# A helical minibinder for a Borreliaceae cytosolic protein

The starting design is a 94-residue minibinder that lays three helices against a cytosolic protein from Borreliaceae, or possibly one domain of it. All structures and binding effects described here are inferred by computation, not observed in experiments.

Target sequence: MEDLSFKKVADVLKEYLDSDICVDNKLNASFILSKNWQIIFKDLSDKVRLLNLKDNKILFVAVKNSSVLYNISLNKSKIIKLIKEFTGLEILDIKVLIR

Starting binder: SNNLSSDQLAVVDLLAQIITEGQMENLLKVIVRHAKREGNREELLKNFARVMIYVFEFYGMSVKELEKIYEKIEDKEAKQALKDLIDFTKELMQ

Predicted structure:
Amino acid sequence: MEDLSFKKVADVLKEYLDSDICVDNKLNASFILSKNWQIIFKDLSDKVRLLNLKDNKILFVAVKNSSVLYNISLNKSKIIKLIKEFTGLEILDIKVLIR
Amino acid sequence: SNNLSSDQLAVVDLLAQIITEGQMENLLKVIVRHAKREGNREELLKNFARVMIYVFEFYGMSVKELEKIYEKIEDKEAKQALKDLIDFTKELMQ
């Protein structure tokens, strides 16, 4: 079942993140952000995809249309507050790209 | 996607970030170490292949990104693990 595949992969990814081979905490920040995606983006969470977290400060996201882009743009301050509340990350800005 | 949980989406996102940050060889070293400890190499690489399909779909990547990494990997065991991962991923796509 695909759930078992994801669990096995997750175990190894966590081992990688905790290893002395992985010294870059950027990947940990991206992972924590992704795990809290639904709480942060709520009803938009299916329509917004994480692209990159540059320097743990600039969040790049992909959306499929301008309606979602406008919704995020109007709510940037609220989204940034939710990110800090649930992840502890202090995001300066969200950059939205249409794909 | 509409059929992946938040935890599953986080796994896909993290794997995509490892690839785009140039960390795939380092991840493969951990995959090899884990597989040696658990005795589950083939099943583990097949599980990674199944998740890789979602990485391709959501991030617009293809097997060619993995093949480029394969040509640059110097660690022998990591290189073989990536070769097997590529082969399993291709099987799932066909």

Binder helix 1 supplies A10, V11 and L14 to a hydrophobic surface that includes target F6, L13 and F31, while binder D13 hydrogen-bonds to target S34. Helix 2 covers target Y16 and pairs its R33 and R37 with target E15. Helix 3 rests F48, V51 and Y54 along the target's first helix. Each round mutates the current lead, initially this design, and is judged against it.

## Round 1: T20→R

T20→R is predicted to be harmless. The helix 1 threonine has no lasting contact with the target, whereas arginine reaches the backbone of target L51. That hydrogen bond brings no evident advantage, and T20 stays.

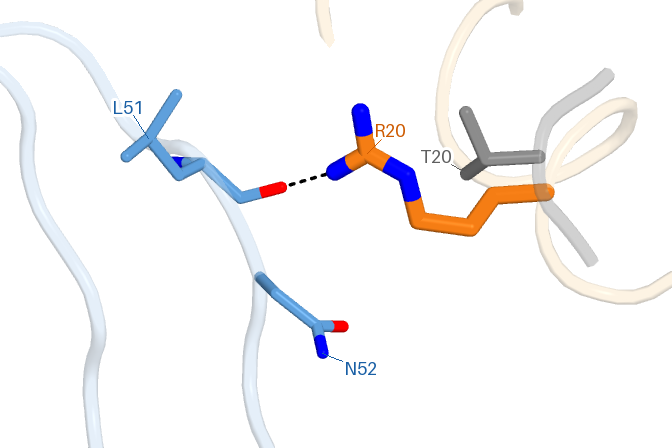
T20→R near target L51 and N52, with the old side chain gray, the new one orange and target residues blue. These views use one predicted model apiece and draw its polar contacts as dashes; the discussion ignores those that don't recur across predictions.

## Round 2: Y54→F

Y54→F leaves predicted affinity about the same. Removing the hydroxyl from this helix 3 residue costs a hydrogen bond to target E2, but the ring still meets target F6. The hydroxyl appears dispensable, though the mutation is not adopted.

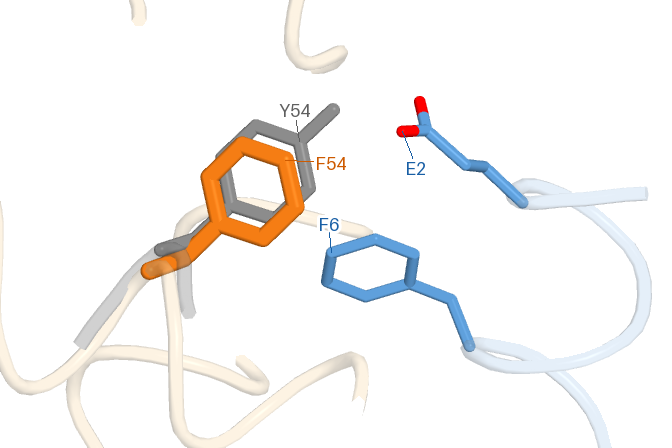
Y54→F with target E2 and F6.

## Round 3: F58→R

F58→R is predicted to boost binding. The helix 3 phenylalanine only grazes target R49, while arginine lies against it, and binder L15 gains contact with target L13. Both arginines are positive, so the benefit plausibly comes from the fit of a long, flexible side chain. This becomes the current lead.

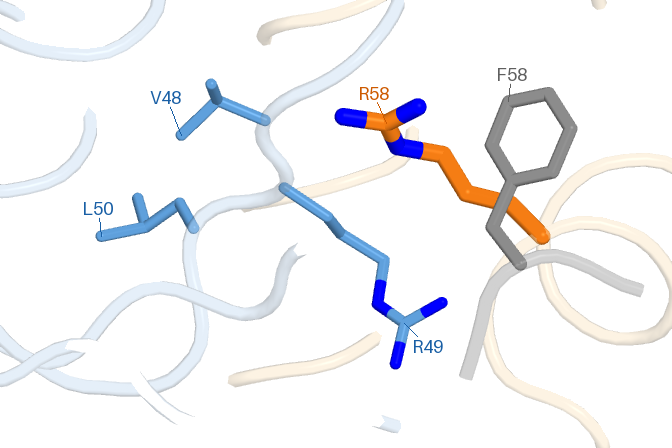
F58→R with target V48, R49 and L50.

## Round 4: L4→V/N47→E/F48→K/Y59→R

Predicted affinity decreases with L4→V/N47→E/F48→K/Y59→R. The shorter binder V4 loses target F6, and E47 gives up a hydrogen bond to target S5. Binder F48 covered target V9, V12 and L13, but lysine hardly reaches V9. Binder R59 shifts from target R49 and L50 to L51.

Putting a charge against a hydrophobic patch at position 48 is a likely cost, although no mutation is isolated. The set is dropped.

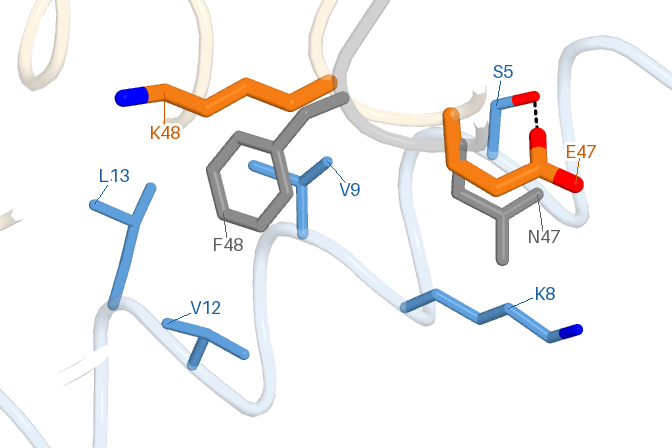
N47→E/F48→K with target S5, K8, V9, V12 and L13.

## Round 5: Y54→F

With R58 now present, Y54→F is predicted to be harmless. The hydrogen bond to target E2 disappears, while the ring remains against target E2 and F6. The current lead keeps tyrosine.

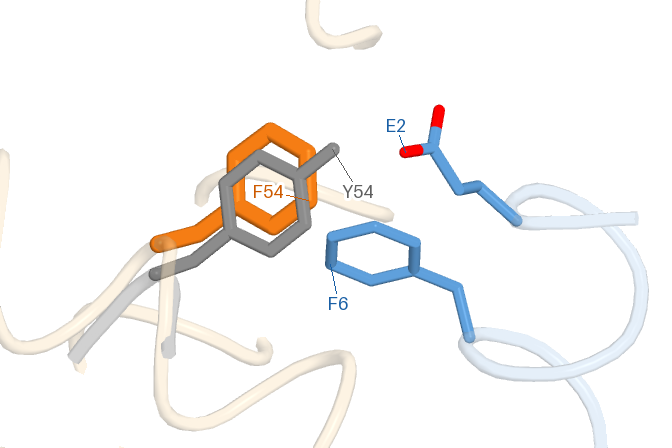
Y54→F beside target E2 and F6.

## Round 6: Q23→H

Q23→H makes little difference to predicted binding. In helix 2, glutamine only brushes target Y16 and L27. Histidine sits against L27 and hydrogen-bonds to target D24, but binder L15 loses target L13. These changes may offset each other, and Q23 stays.

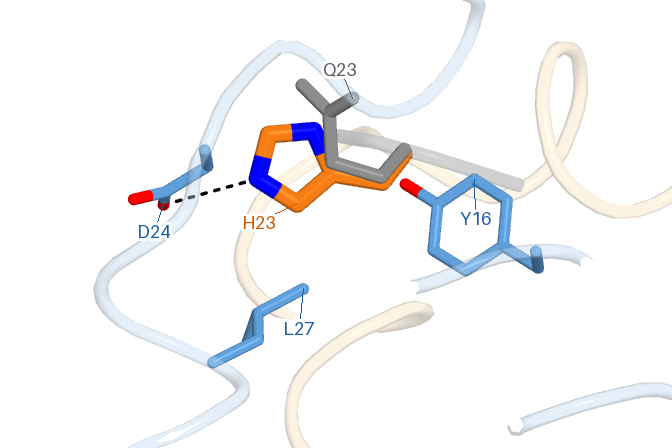
Q23→H with target Y16, D24 and L27.

## Round 7: Q17→M/I19→V/Y54→F

Q17→M/I19→V/Y54→F is predicted to be helpful. In helix 1, Q17 hydrogen-bonded to target S30 and touched L50; methionine instead lies across target K26, L27 and S30. Binder I18 also gains target L27. Position 19 makes no persistent contact either way, and F54 again gives up the bond to target E2.

Since Y54→F was neutral alone, nonpolar coverage by M17 is a plausible explanation, but its effect is not separated from the others. All three enter the current lead.

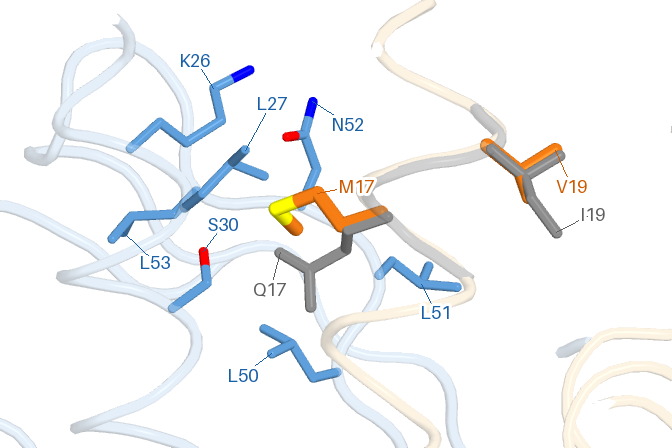
Q17→M/I19→V near target K26, L27, S30 and L50 through L53.

## Round 8: T20→R

On the updated lead, T20→R leaves predicted affinity essentially unchanged. Unlike threonine, arginine touches target L51 and bonds to its backbone. Exposed hydrogen bonds compete with water, which may explain the small return. T20 is retained.

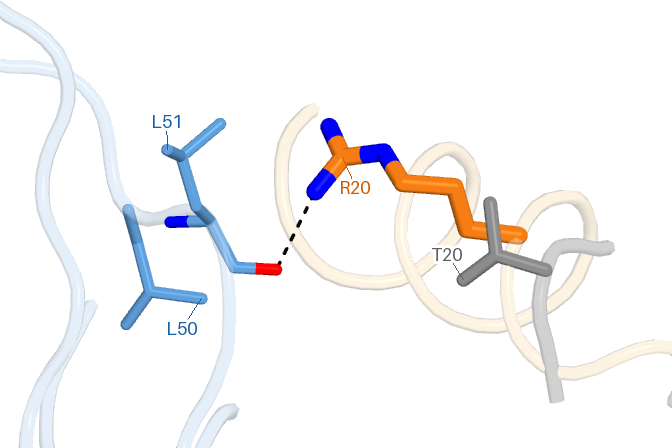
T20→R with target L50 and L51.

## Round 9: D13→R/L44→I/V51→A

D13→R/L44→I/V51→A is predicted to diminish binding. Binder R13 replaces aspartate's hydrogen bond to target S34 with one to that residue's backbone and extends to target W37. In helix 3, I44 keeps target V12 and adds K8, while A51 retains target F6 but loses S5 and V9.

Either the larger, oppositely charged residue at 13 or the thinner coverage at 51 could be responsible. None of the mutations is kept.

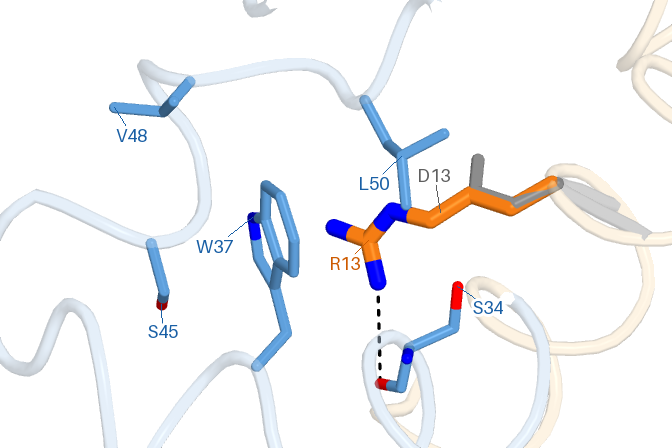
D13→R with target S34, W37, S45, V48 and L50.

## Round 10: F54→Y

The reversion F54→Y is predicted to be harmless. The hydrogen bond to target E2 returns and the ring still meets target F6, while binder E43 loses a salt bridge to target K8. Either aromatic residue seems to serve, and F54 stays.

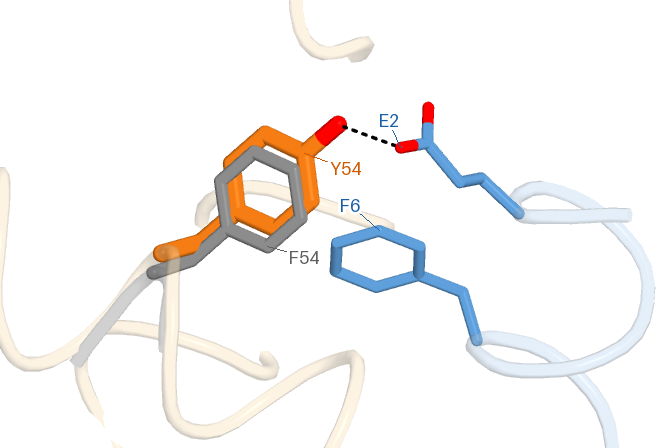
F54→Y with target E2 and F6.

## Round 11: N47→Y

Predicted binding holds steady with N47→Y. Tyrosine keeps this helix 3 position against target S5 and K8 and adds target L4, but the hydrogen bond to S5 goes, as does binder E43's salt bridge to K8. Extra surface may compensate for the lost polar contacts. N47 remains.

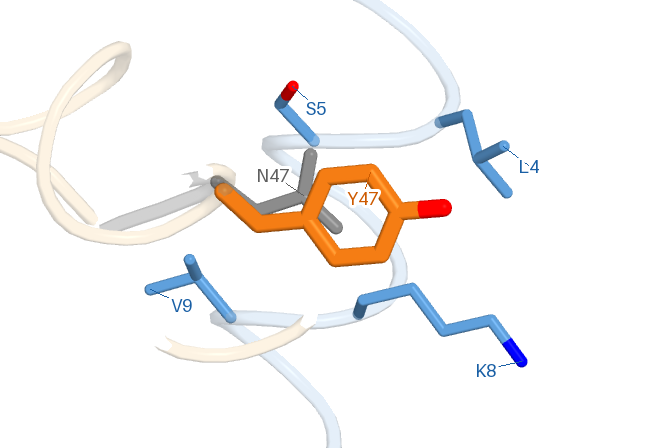
N47→Y with target L4, S5, K8 and V9.

## Round 12: R58→I

R58→I is predicted to be harmful. The backbone hydrogen bond to target R49 survives, but the shorter, branched side chain no longer lies against that residue. Binder M17 also loses target K26 and S30, and binder V11 loses target L13. As with phenylalanine, a hydrophobic replacement seems unable to match arginine's fit, so R58 stays.

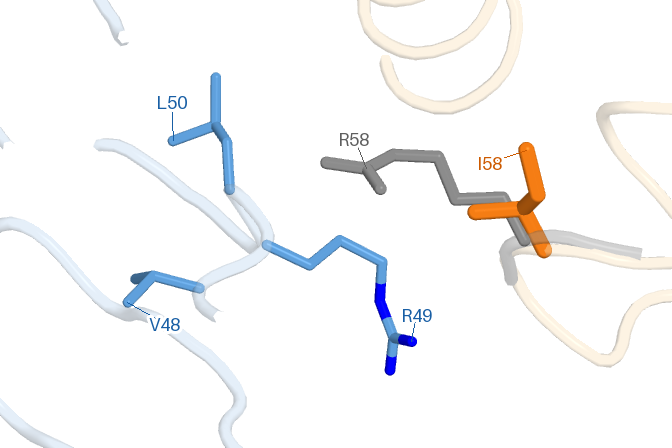
R58→I with target V48, R49 and L50.

## Round 13: L14→V/I53→L/E57→D/E74→K

Predicted affinity increases greatly with L14→V/I53→L/E57→D/E74→K. Only position 14 is in regular contact with the target: valine keeps target L13 and F31, gives up L17 and L27, and adds S30. Binder M17 gains target L50 and binder N26 gains target Y16, although some contacts with target L13 and R49 are lost.

A smaller residue may let helix 1 settle more comfortably. However, L53 and D57 in helix 3 and K74 in a loop could act indirectly, so valine cannot take sole credit. All four join the current lead.

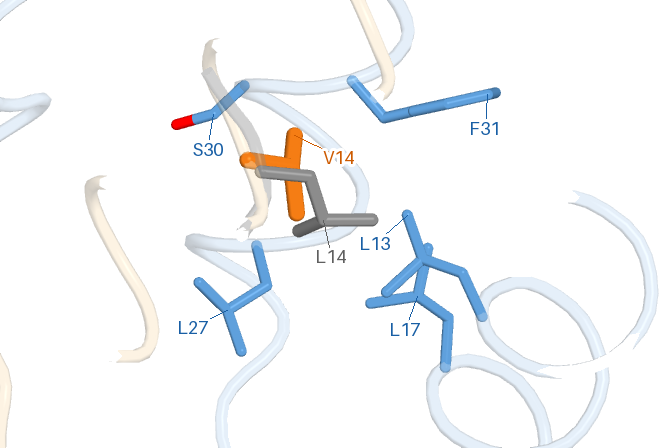
L14→V with target L13, L17, L27, S30 and F31.

## Round 14: V14→L/F54→Y/R58→F/K74→E

V14→L/F54→Y/R58→F/K74→E is predicted to diminish binding sharply. Binder L14 returns to target L17 and L27 and leaves S30, Y54 regains its bond to target E2, and F58 scarcely meets target R49. Position 74 remains off the interface. Binder D7 loses its salt bridge to target K35, and binder D13 loses target L50.

Earlier rounds suggest that losing R58 contributes and that Y54 matters little; the roles of 14 and 74 remain entangled. The reversions are discarded.

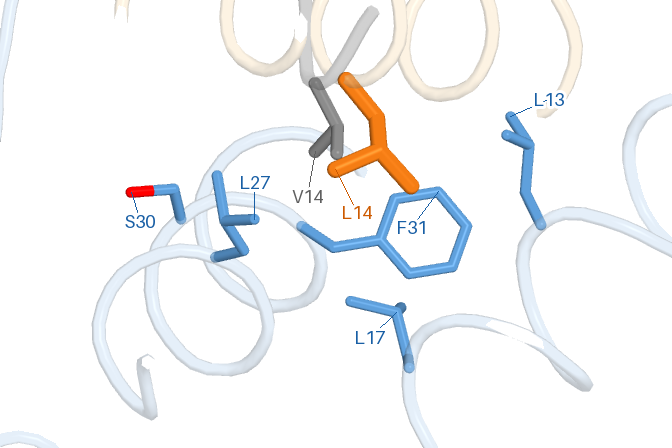
V14→L with target L13, L17, L27, S30 and F31.

## Round 15: I18→V

I18→V is predicted to be harmless. The shorter helix 1 residue keeps target L27 but loses Y16, and binder Q23 loses its bond to Y16. New contacts from binder L15 to target L13 and from Q23 to L27 may compensate. I18 stays.

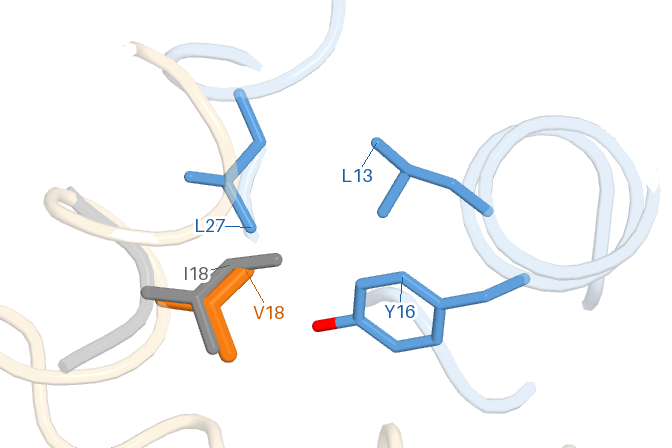
I18→V with target L13, Y16 and L27.

## Round 16: R50→K

R50→K has little effect on predicted affinity. Lysine preserves the charge at this helix 3 position but makes only glancing contact with target S5, where arginine rested. That contact appears to contribute little, and the current lead is unchanged.

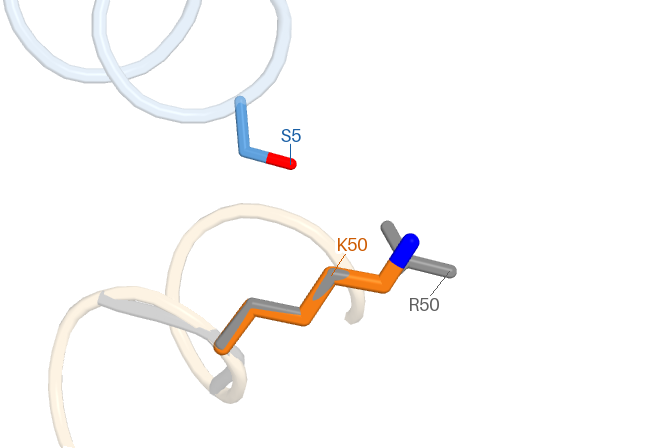
R50→K beside target S5.

## Round 17: D13→E

D13→E is predicted to be very harmful. Glutamate still hydrogen-bonds to target S34, but aspartate's close contacts with target S34 and L50 are gone. Binder V14 also loses target S30, and binder R50 loses target S5. With charge unchanged, the extra methylene probably disturbs a tight fit. D13 is kept.

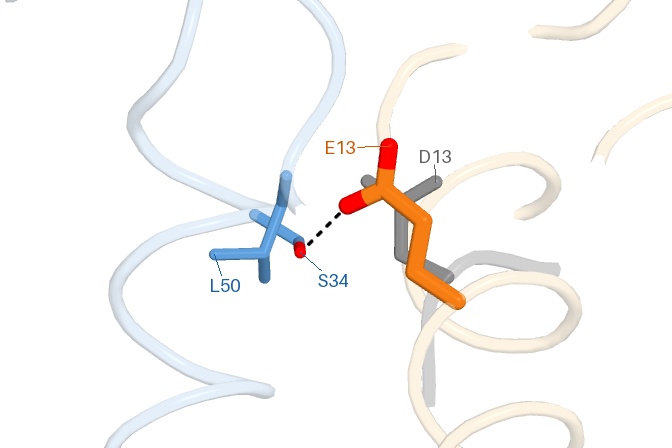
D13→E with target S34 and L50.

## Round 18: Q8→L/D13→E/E21→A

Predicted affinity decreases steeply with Q8→L/D13→E/E21→A, all in helix 1. Binder L8 keeps target F6 but cannot hydrogen-bond to target D3. E13 touches target L50 but loses S34, and A21 forfeits a salt bridge to target K26 and a hydrogen bond to target N52. Binder V11 and V12 also lose target F6.

D13→E alone caused a large predicted loss, so the cost of the other two is uncertain. The set is dropped.

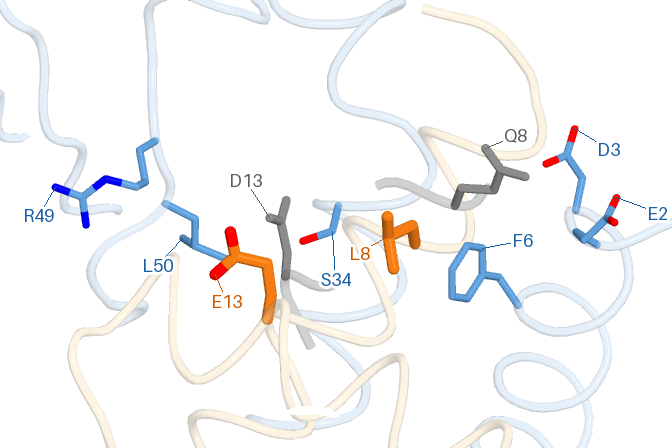
D13→E/Q8→L with target E2, D3, F6, S34, R49 and L50.

## The final design

The best design is the round 13 lead, carrying L14→V/Q17→M/I19→V/I53→L/Y54→F/E57→D/F58→R/E74→K. Its predicted binding is far better than the starting design's, and its interface is modelled with confidence.

Final binder: SNNLSSDQLAVVDVLAMIVTEGQMENLLKVIVRHAKREGNREELLKNFARVMLFVFDRYGMSVKELEKIYEKIKDKEAKQALKDLIDFTKELMQ

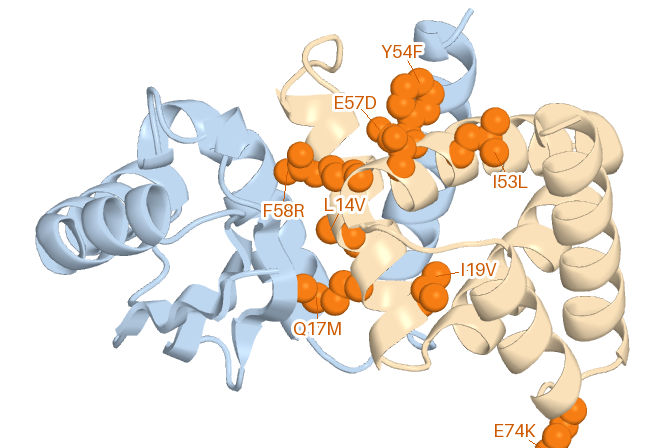
The final complex, with the target pale blue, the binder pale orange and side chains that differ from the start as orange spheres.

## What this target wants

The predictions most clearly favor a short aspartate at binder position 13, between target S34 and L50, and an arginine at 58, against target R49. They also favor designs with a compact valine at 14 and a methionine at 17 near target S30, though both arrived alongside other mutations.

Binder V11, F48, V51 and either F or Y at 54 provide hydrophobic cover for the target's first helix. Around them, the modelled interface pairs binder D7 with target K35, E21 with K26, and R33 and R37 with E15, none tested individually. The single substitutions tried at binder positions 18, 20, 23, 47 and 50 are tolerated without predicted gain.

The predictions argue against lengthening position 13 or placing phenylalanine or isoleucine at 58 and, less certainly, against a charge at 48 or a smaller residue at 51. Overall, they favor side chains that fit closely over ones that merely add a hydrogen bond.